User: Here is the target, a DUF2188 domain-containing protein from Bradyrhizobium: MTNASDAPPPGWLFKVENHEGDPFARYIAARIADVDEATEAVREVVEEKIVTPDRNLNKVEVEGMQPGEVRPYNV
And the starting antibody Fv: VH: EVQLLQSGAELVRPGALVKLSCKASGFDTKKYYVHWVKQRPEQGLEWFGWISFRFGSTIYDPKFQGKASITADTSSNTAYLQLSSLTSEDTAVYYCAGSKIDDDVLDYWGQGTSVTVSS VL: DVLMTQTPLSLPVSLGDQASISCRSSQSLVHKHTPNQLEWYLQKPGQSPKLLIYKASIRKSGVPDRFSGSGSGTDFTLKISRVEAEDLGVYYCFQNFYAPYTFGGGTKLEIK

This is the structural model for those sequences.
Amino acid sequence: MTNASDAPPPGWLFKVENHEGDPFARYIAARIADVDEATEAVREVVEEKIVTPDRNLNKVEVEGMQPGEVRPYNV
Amino acid sequence: EVQLLQSGAELVRPGALVKLSCKASGFDTKKYYVHWVKQRPEQGLEWFGWISFRFGSTIYDPKFQGKASITADTSSNTAYLQLSSLTSEDTAVYYCAGSKIDDDVLDYWGQGTSVTVSS
Amino acid sequence: DVLMTQTPLSLPVSLGDQASISCRSSQSLVHKHTPNQLEWYLQKPGQSPKLLIYKASIRKSGVPDRFSGSGSGTDFTLKISRVEAEDLGVYYCFQNFYAPYTFGGGTKLEIK
């Protein structure tokens, strides 16, 4: 394995739904590399919503976020 | 009950600095942004920034960078707006408004703070 | 910045009239990861703005059903099927997708 190619992604994108199949689902970005930690960070702020990992976020996409931050994802 | 209570009216001179407050109560501030909105006399609404209570991160309208400084104190559940180098163009009512992190809807509005800059 | 253009600037009506307010954005507000991020607010004289419609078409709880929002992408409309005195004031559209977030210039609904 290679160290550079195995580095964890710096962030994750989450789909947040009020109910399964919500047509008004929102997306939230987390600058947290571990998906389980990122999921819990998102759940902590959205409470009682369905939080599903969507994809990882690269360095450019999380630029401007504080480490550990979650925020709305626009584009 | 959710409430945003803003500080009282300010009458100030050109070139001065003013710091306005917006105290939140009745909700969990770690889940909210506070937005600031300017309304000049008999004119429309102009959004110019927000702050995350939880993370302290901010976004500004570039036109307000250098004019406005937005901060928050989570221990007192209070957001602050500092306006510097005041001119007559800064005479306005300044509103704070709250949104949840996951929907950005301005559900809760303060009563507004009137700032008058006069020579 | 996304420019939000409201028309008309002033809308004189008689009570009971239908009213229609247009809002156009300079960029599309529909993306695969976000719904239409377009809201309508009413500011009555001497009051703070109040949310009426969010995500272009969803009425906030407690808003009468005579208010309806429609549109997608760049063209949005707020309709009031029968204007009542409590509806008078200035209406603003607001986009909260592209920072800086921007309001439309406002539409004053007033009696003829």
How does it sit?

Reply: Every structure and outcome here comes from prediction, with no laboratory measurement. Residues are numbered sequentially along the heavy chain (HC) and light chain (LC). The HC covers the target's helix at E44–V46 and strand at G68–P72, forming salt bridges with E44, E47, K49 and R26. The LC rests on target F24, Y27 and the Y73–V75 tail.

User: What does LC H31→Y do in CDR-L1?

Reply: The modelled interface improves, making this the baseline. Histidine has no steady contact, whereas tyrosine lies against target Y27 and Y73, so aromatic packing probably helps. Neighbouring LC K32 gains a salt bridge to target D54, though it also approaches positively charged R55.

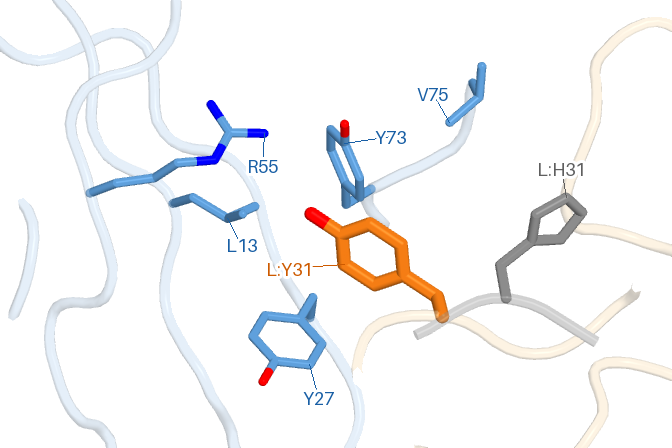
LC H31→Y by target Y27 and Y73, with the old side chain gray, the new orange and target residues blue. Throughout, dashed lines are the polar contacts of just the one model drawn; the text follows the consensus of the predictions, so the two can differ.

User: And HC F55→W + LC I58→L, in CDR-H2 and CDR-L2?

Reply: This design is more likely to bind, by the model, and both mutations carry forward. Tryptophan keeps phenylalanine's contacts with target Q66, G68 and E69 and extends to V70. Leucine, like isoleucine, meets target F24. The broader ring may explain the gain, but neither mutation is isolated.

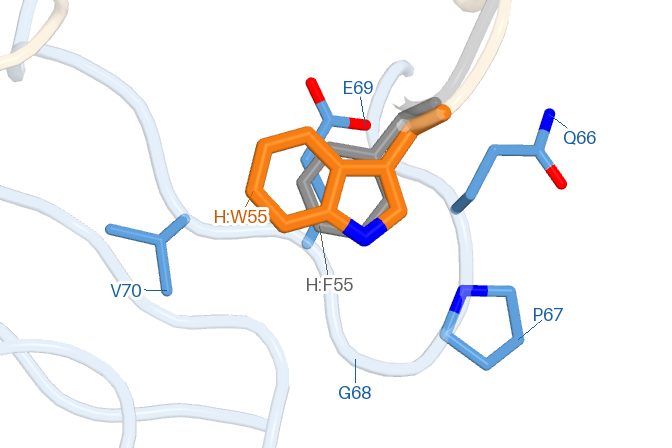
HC F55→W along target Q66–V70.

User: What about HC W55→S?

Reply: The modelled interface deteriorates, so tryptophan stays. Serine only grazes target E69, giving up the packing across Q66 and G68–V70. HC R54 picks up G68 and V70, but apparently cannot substitute for a ring.

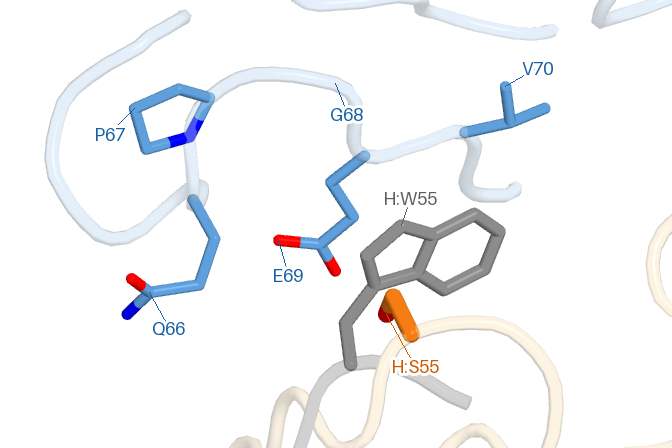
HC W55→S along target Q66–V70.

User: How does HC Y33→V + HC D104→E fare, in CDR-H1 and CDR-H3?

Reply: The prediction is about level, and neither is kept. Valine loses tyrosine's hydrogen bonds to target E69 and the V70 backbone, along with its packing on R71 and P72. Glutamate preserves aspartate's R26 salt bridge and P72 contact. Tyrosine may be dispensable, unless the mutations offset each other.

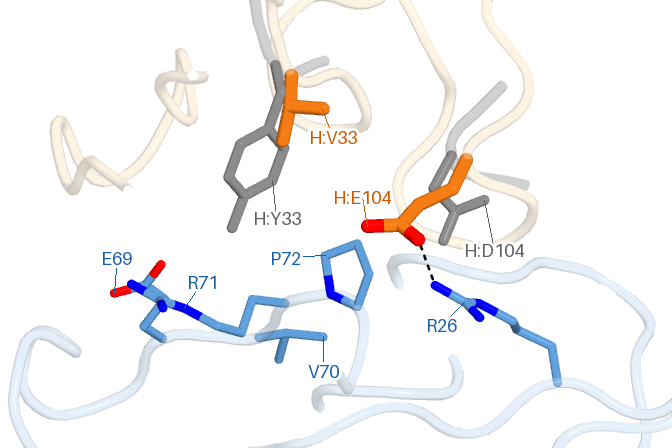
HC Y33→V + HC D104→E near target R26 and E69–P72.

User: Next, LC F97→Y in CDR-L3?

Reply: By the model, it is less likely to bind and is dropped. Phenylalanine lies along target Y73, N74 and V75; tyrosine retains only V75, including the backbone hydrogen bond. CDR-L1 contacts with target P23 and Y27 also slip, suggesting that the added hydroxyl disturbs the fit.

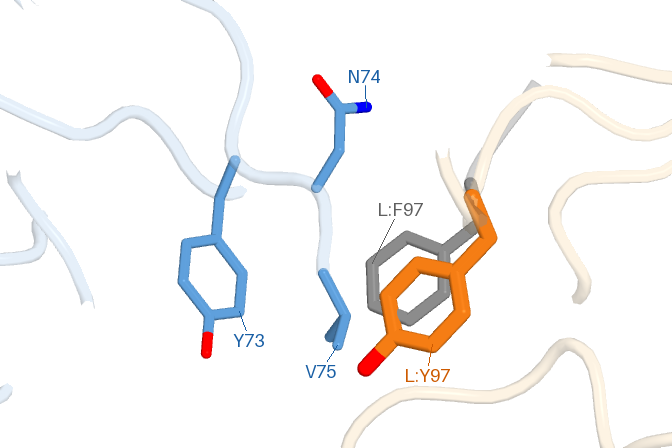
LC F97→Y beside target Y73–V75.

User: What happens with HC K100→R in CDR-H3?

Reply: The modelled interface holds steady, as does the baseline. Lysine has no lasting contact and arginine merely brushes target V45 and E47, so this position seems peripheral.

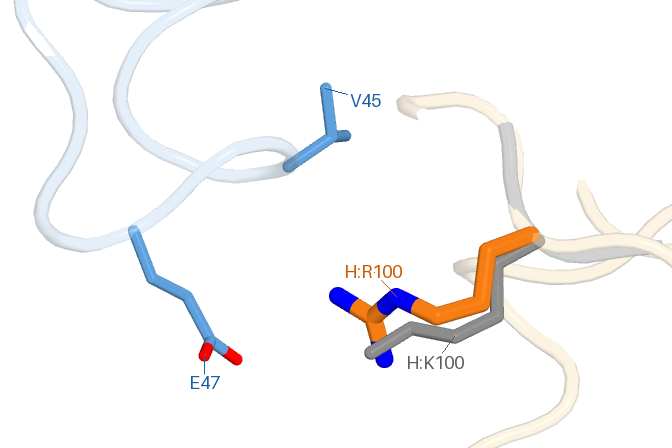
HC K100→R near target V45 and E47.

User: And HC K31→R in CDR-H1?

Reply: Predicted binding is much the same, so lysine remains. Both form a salt bridge with target E47. Arginine adds packing on V45 and E47 and a hydrogen bond to the E44 backbone, but the shared charge may be what counts.

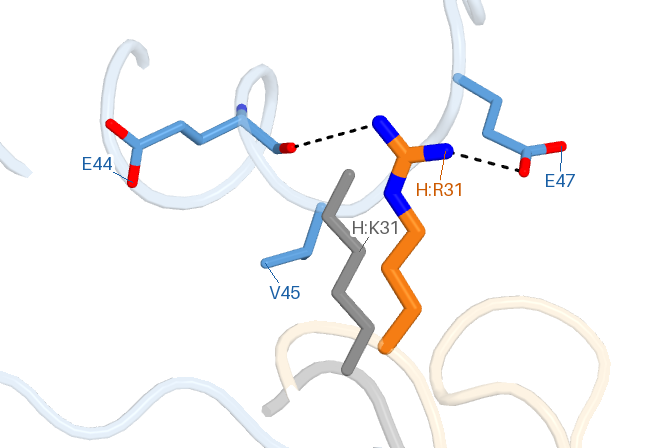
HC K31→R beside target E44, V45 and E47.

User: What does LC P35→T do in CDR-L1?

Reply: The model sees little difference, and proline stays. Its packing on target P23 and F24 gives way to threonine's hydrogen bonds with the F24 and A25 backbone, while LC T34 loses target Y27. It looks like an even trade.

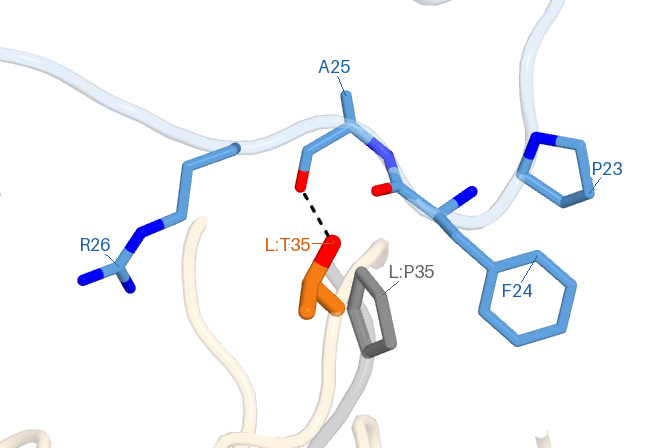
LC P35→T against target P23–R26.

User: How about HC D104→A?

Reply: The modelled interface deteriorates, and the baseline stands. Alanine loses the salt bridge to target R26 and the packing on P72, and HC I101 comes away from target R71 and P72. The acid may both pair with R26 and steady CDR-H3.

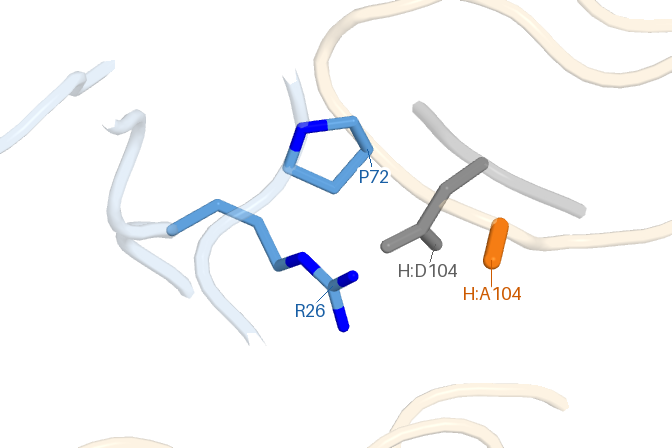
HC D104→A near target R26 and P72.

User: What of LC P35→F + LC Y98→N, in CDR-L1 and CDR-L3?

Reply: The pair is less likely to bind, by the model, and is set aside. Phenylalanine meets target F24 and R26 where proline met P23 and F24, and asparagine nearly loses tyrosine's contact with V75. LC Y31 also shifts, losing its packing on target L13 and Y73. Either mutation could be responsible.

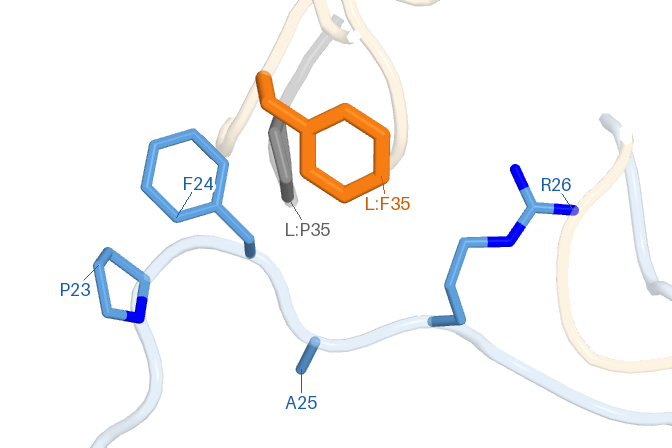
LC P35→F against target P23–R26.

User: And LC L58→Y?

Reply: Here the modelled interface deteriorates, so leucine is retained. Both residues rest on target F24. Elsewhere, LC Y31 loses target L13 and HC I59 gains target R71, but the contacts offer no clear explanation.

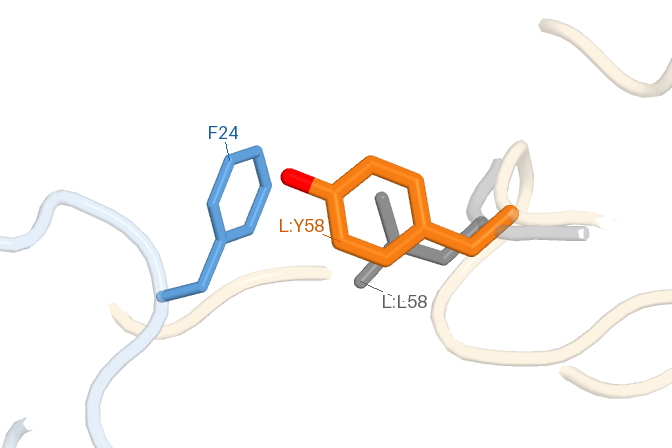
LC L58→Y beside target F24.

User: What does HC W55→R give?

Reply: It is far less likely to bind, by the model, and is discarded. The variant cannot be placed reliably, so its contacts are unknown. Tryptophan covers target Q66 and G68–V70, and a flexible, charged chain presumably replaces that flat surface poorly, even with acidic E69 nearby.

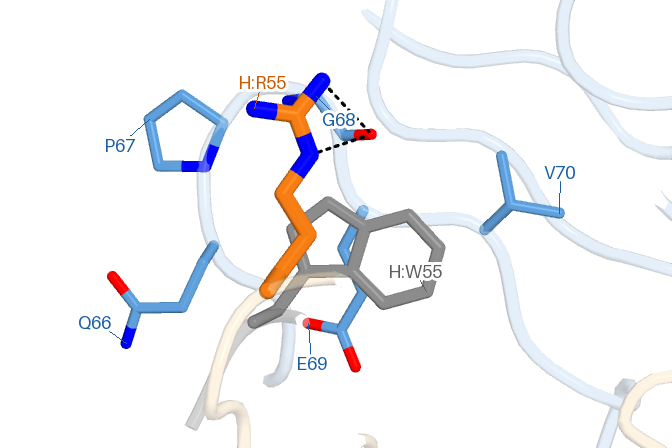
HC W55→R with target Q66–V70.

User: How does HC S57→G + LC T34→N do, in CDR-H2 and CDR-L1?

Reply: The modelled interface is essentially unchanged, and neither carries forward. Glycine gives up serine's hydrogen bonds to target E69 and R71. Asparagine keeps threonine's Y27 packing, adds a hydrogen bond there and reaches A25. The effects may cancel, or both may be small.

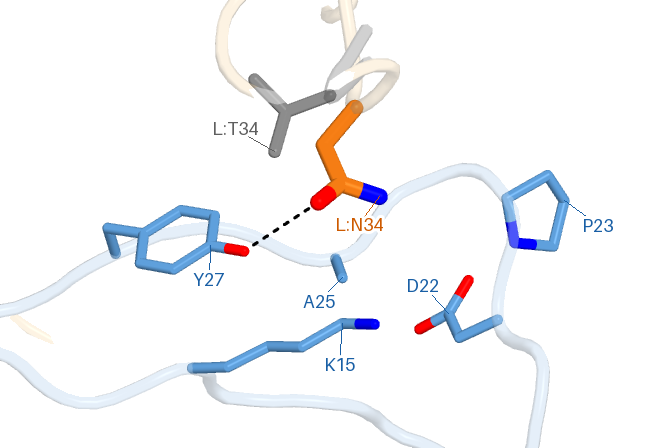
LC T34→N near target A25 and Y27.

User: What about HC Y33→L?

Reply: The modelled interface improves, and this becomes the baseline. Leucine keeps only the packing on target P72, shedding tyrosine's R71 contact and hydrogen bonds to E69 and V70. Lost contacts do not explain a gain, but leucine may fit the proline more comfortably, while the shorter valine fails to reach it.

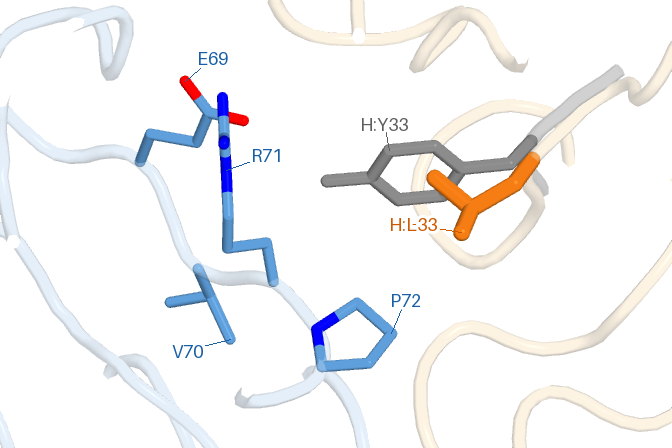
HC Y33→L beside target E69–P72.

User: And HC I101→F + HC D102→Y in CDR-H3?

Reply: By the model, binding becomes less likely, so both revert. Phenylalanine touches the same target residues as isoleucine, V45 and V70–P72. Tyrosine reaches V16 and N18 but forfeits aspartate's salt bridges with R26 and K49. The missing charge is a plausible cause, though crowding by either ring is possible.

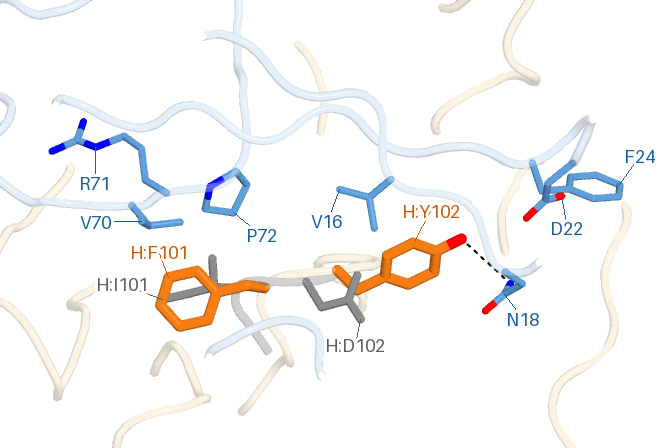
HC I101→F + HC D102→Y near target V16, N18 and V70–P72.

User: What happens with HC R54→Y in CDR-H2?

Reply: The prediction hardly moves, leaving the baseline in place. Arginine's salt bridge to target E44 disappears and tyrosine finds no stable partner. That bridge seems optional, perhaps because HC K30 can also pair with E44.

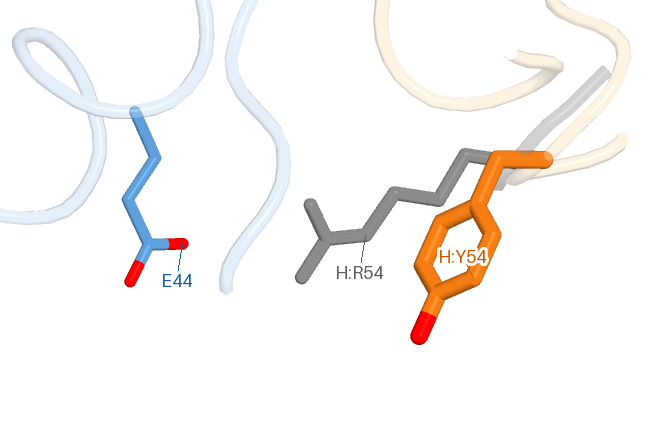
HC R54→Y near target E44.

User: How about HC I59→Q, also in CDR-H2?

Reply: It is about as likely to bind, by the model, and is not adopted. Isoleucine skims target R71 and N74, while glutamine hydrogen-bonds to N74. Such a bond may only replace one made with water.

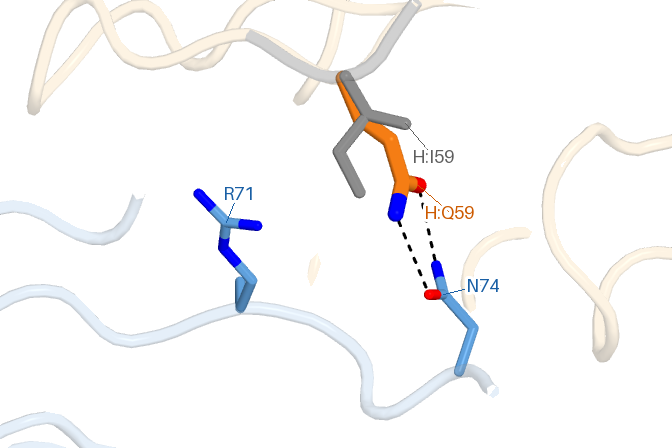
HC I59→Q near target R71 and N74.

User: And HC K31→E + HC L33→R?

Reply: The modelled interface deteriorates sharply, and the baseline is kept. No dependable pose emerges. Judging from the earlier one, glutamate would repel target E47, lysine's salt-bridge partner, and arginine would bring charge to leucine's nonpolar contact with P72, beside positive R71. Their shares cannot be separated.

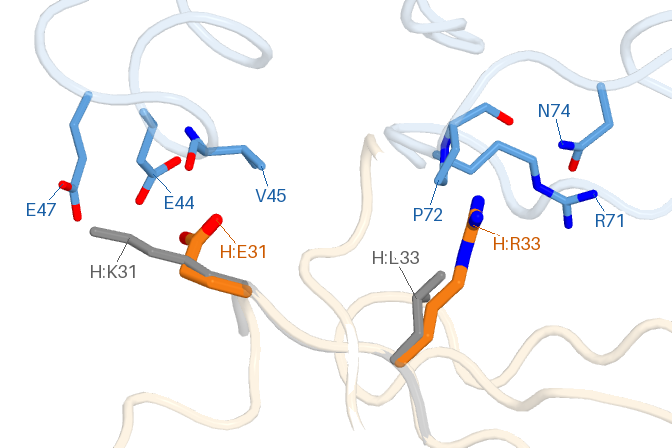
HC K31→E + HC L33→R laid onto the baseline's pose, near target E47, R71 and P72.

User: Where do these rounds leave the design?

Reply: The best design carries HC Y33→L + HC F55→W + LC H31→Y + LC I58→L. By the model, it is far more likely to bind than the start, and its interface is confidently predicted.
Final sequences: VH: EVQLLQSGAELVRPGALVKLSCKASGFDTKKYLVHWVKQRPEQGLEWFGWISFRWGSTIYDPKFQGKASITADTSSNTAYLQLSSLTSEDTAVYYCAGSKIDDDVLDYWGQGTSVTVSS VL: DVLMTQTPLSLPVSLGDQASISCRSSQSLVYKHTPNQLEWYLQKPGQSPKLLIYKASLRKSGVPDRFSGSGSGTDFTLKISRVEAEDLGVYYCFQNFYAPYTFGGGTKLEIK

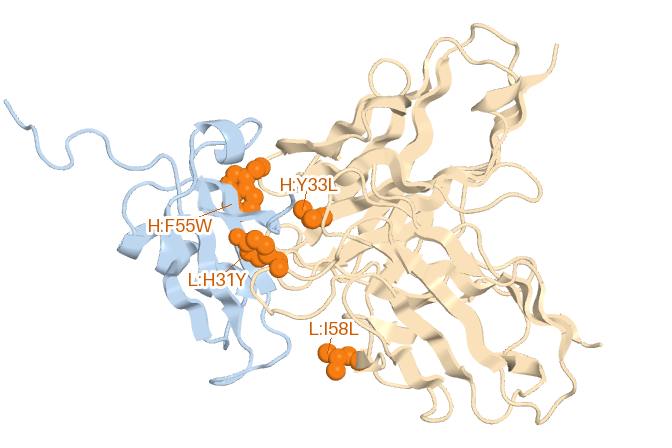
The final complex, with the target pale blue, the binder pale orange and side chains that differ from the start as orange spheres.

User: What does this target want from a binder?

Reply: The predictions favor well-fitted aromatic and aliphatic packing. That means tyrosine at LC 31 against target Y27 and Y73, a broad ring at HC 55 over Q66 and G68–V70, and leucine at HC 33 on P72. Phenylalanine suits LC 97 along the target's tail, and an aliphatic residue suits LC 58 by F24. HC I101 also sits centrally, spanning target V45 and V70–P72.

They also favor complementary charge: an acid at HC 104 near target R26, although that salt bridge is not steady in the final design, probably aspartate at HC 102 for R26 and K49, and probably lysine or arginine at HC 31 for E47.

They disfavor serine or arginine at HC 55, alanine at HC 104, and tyrosine at LC 58 or LC 97. The same goes for the tested pairs: rings at HC 101 and 102, LC P35→F + LC Y98→N, and especially HC K31→E + HC L33→R. Extra hydrogen bonds at the edges bring little predicted benefit.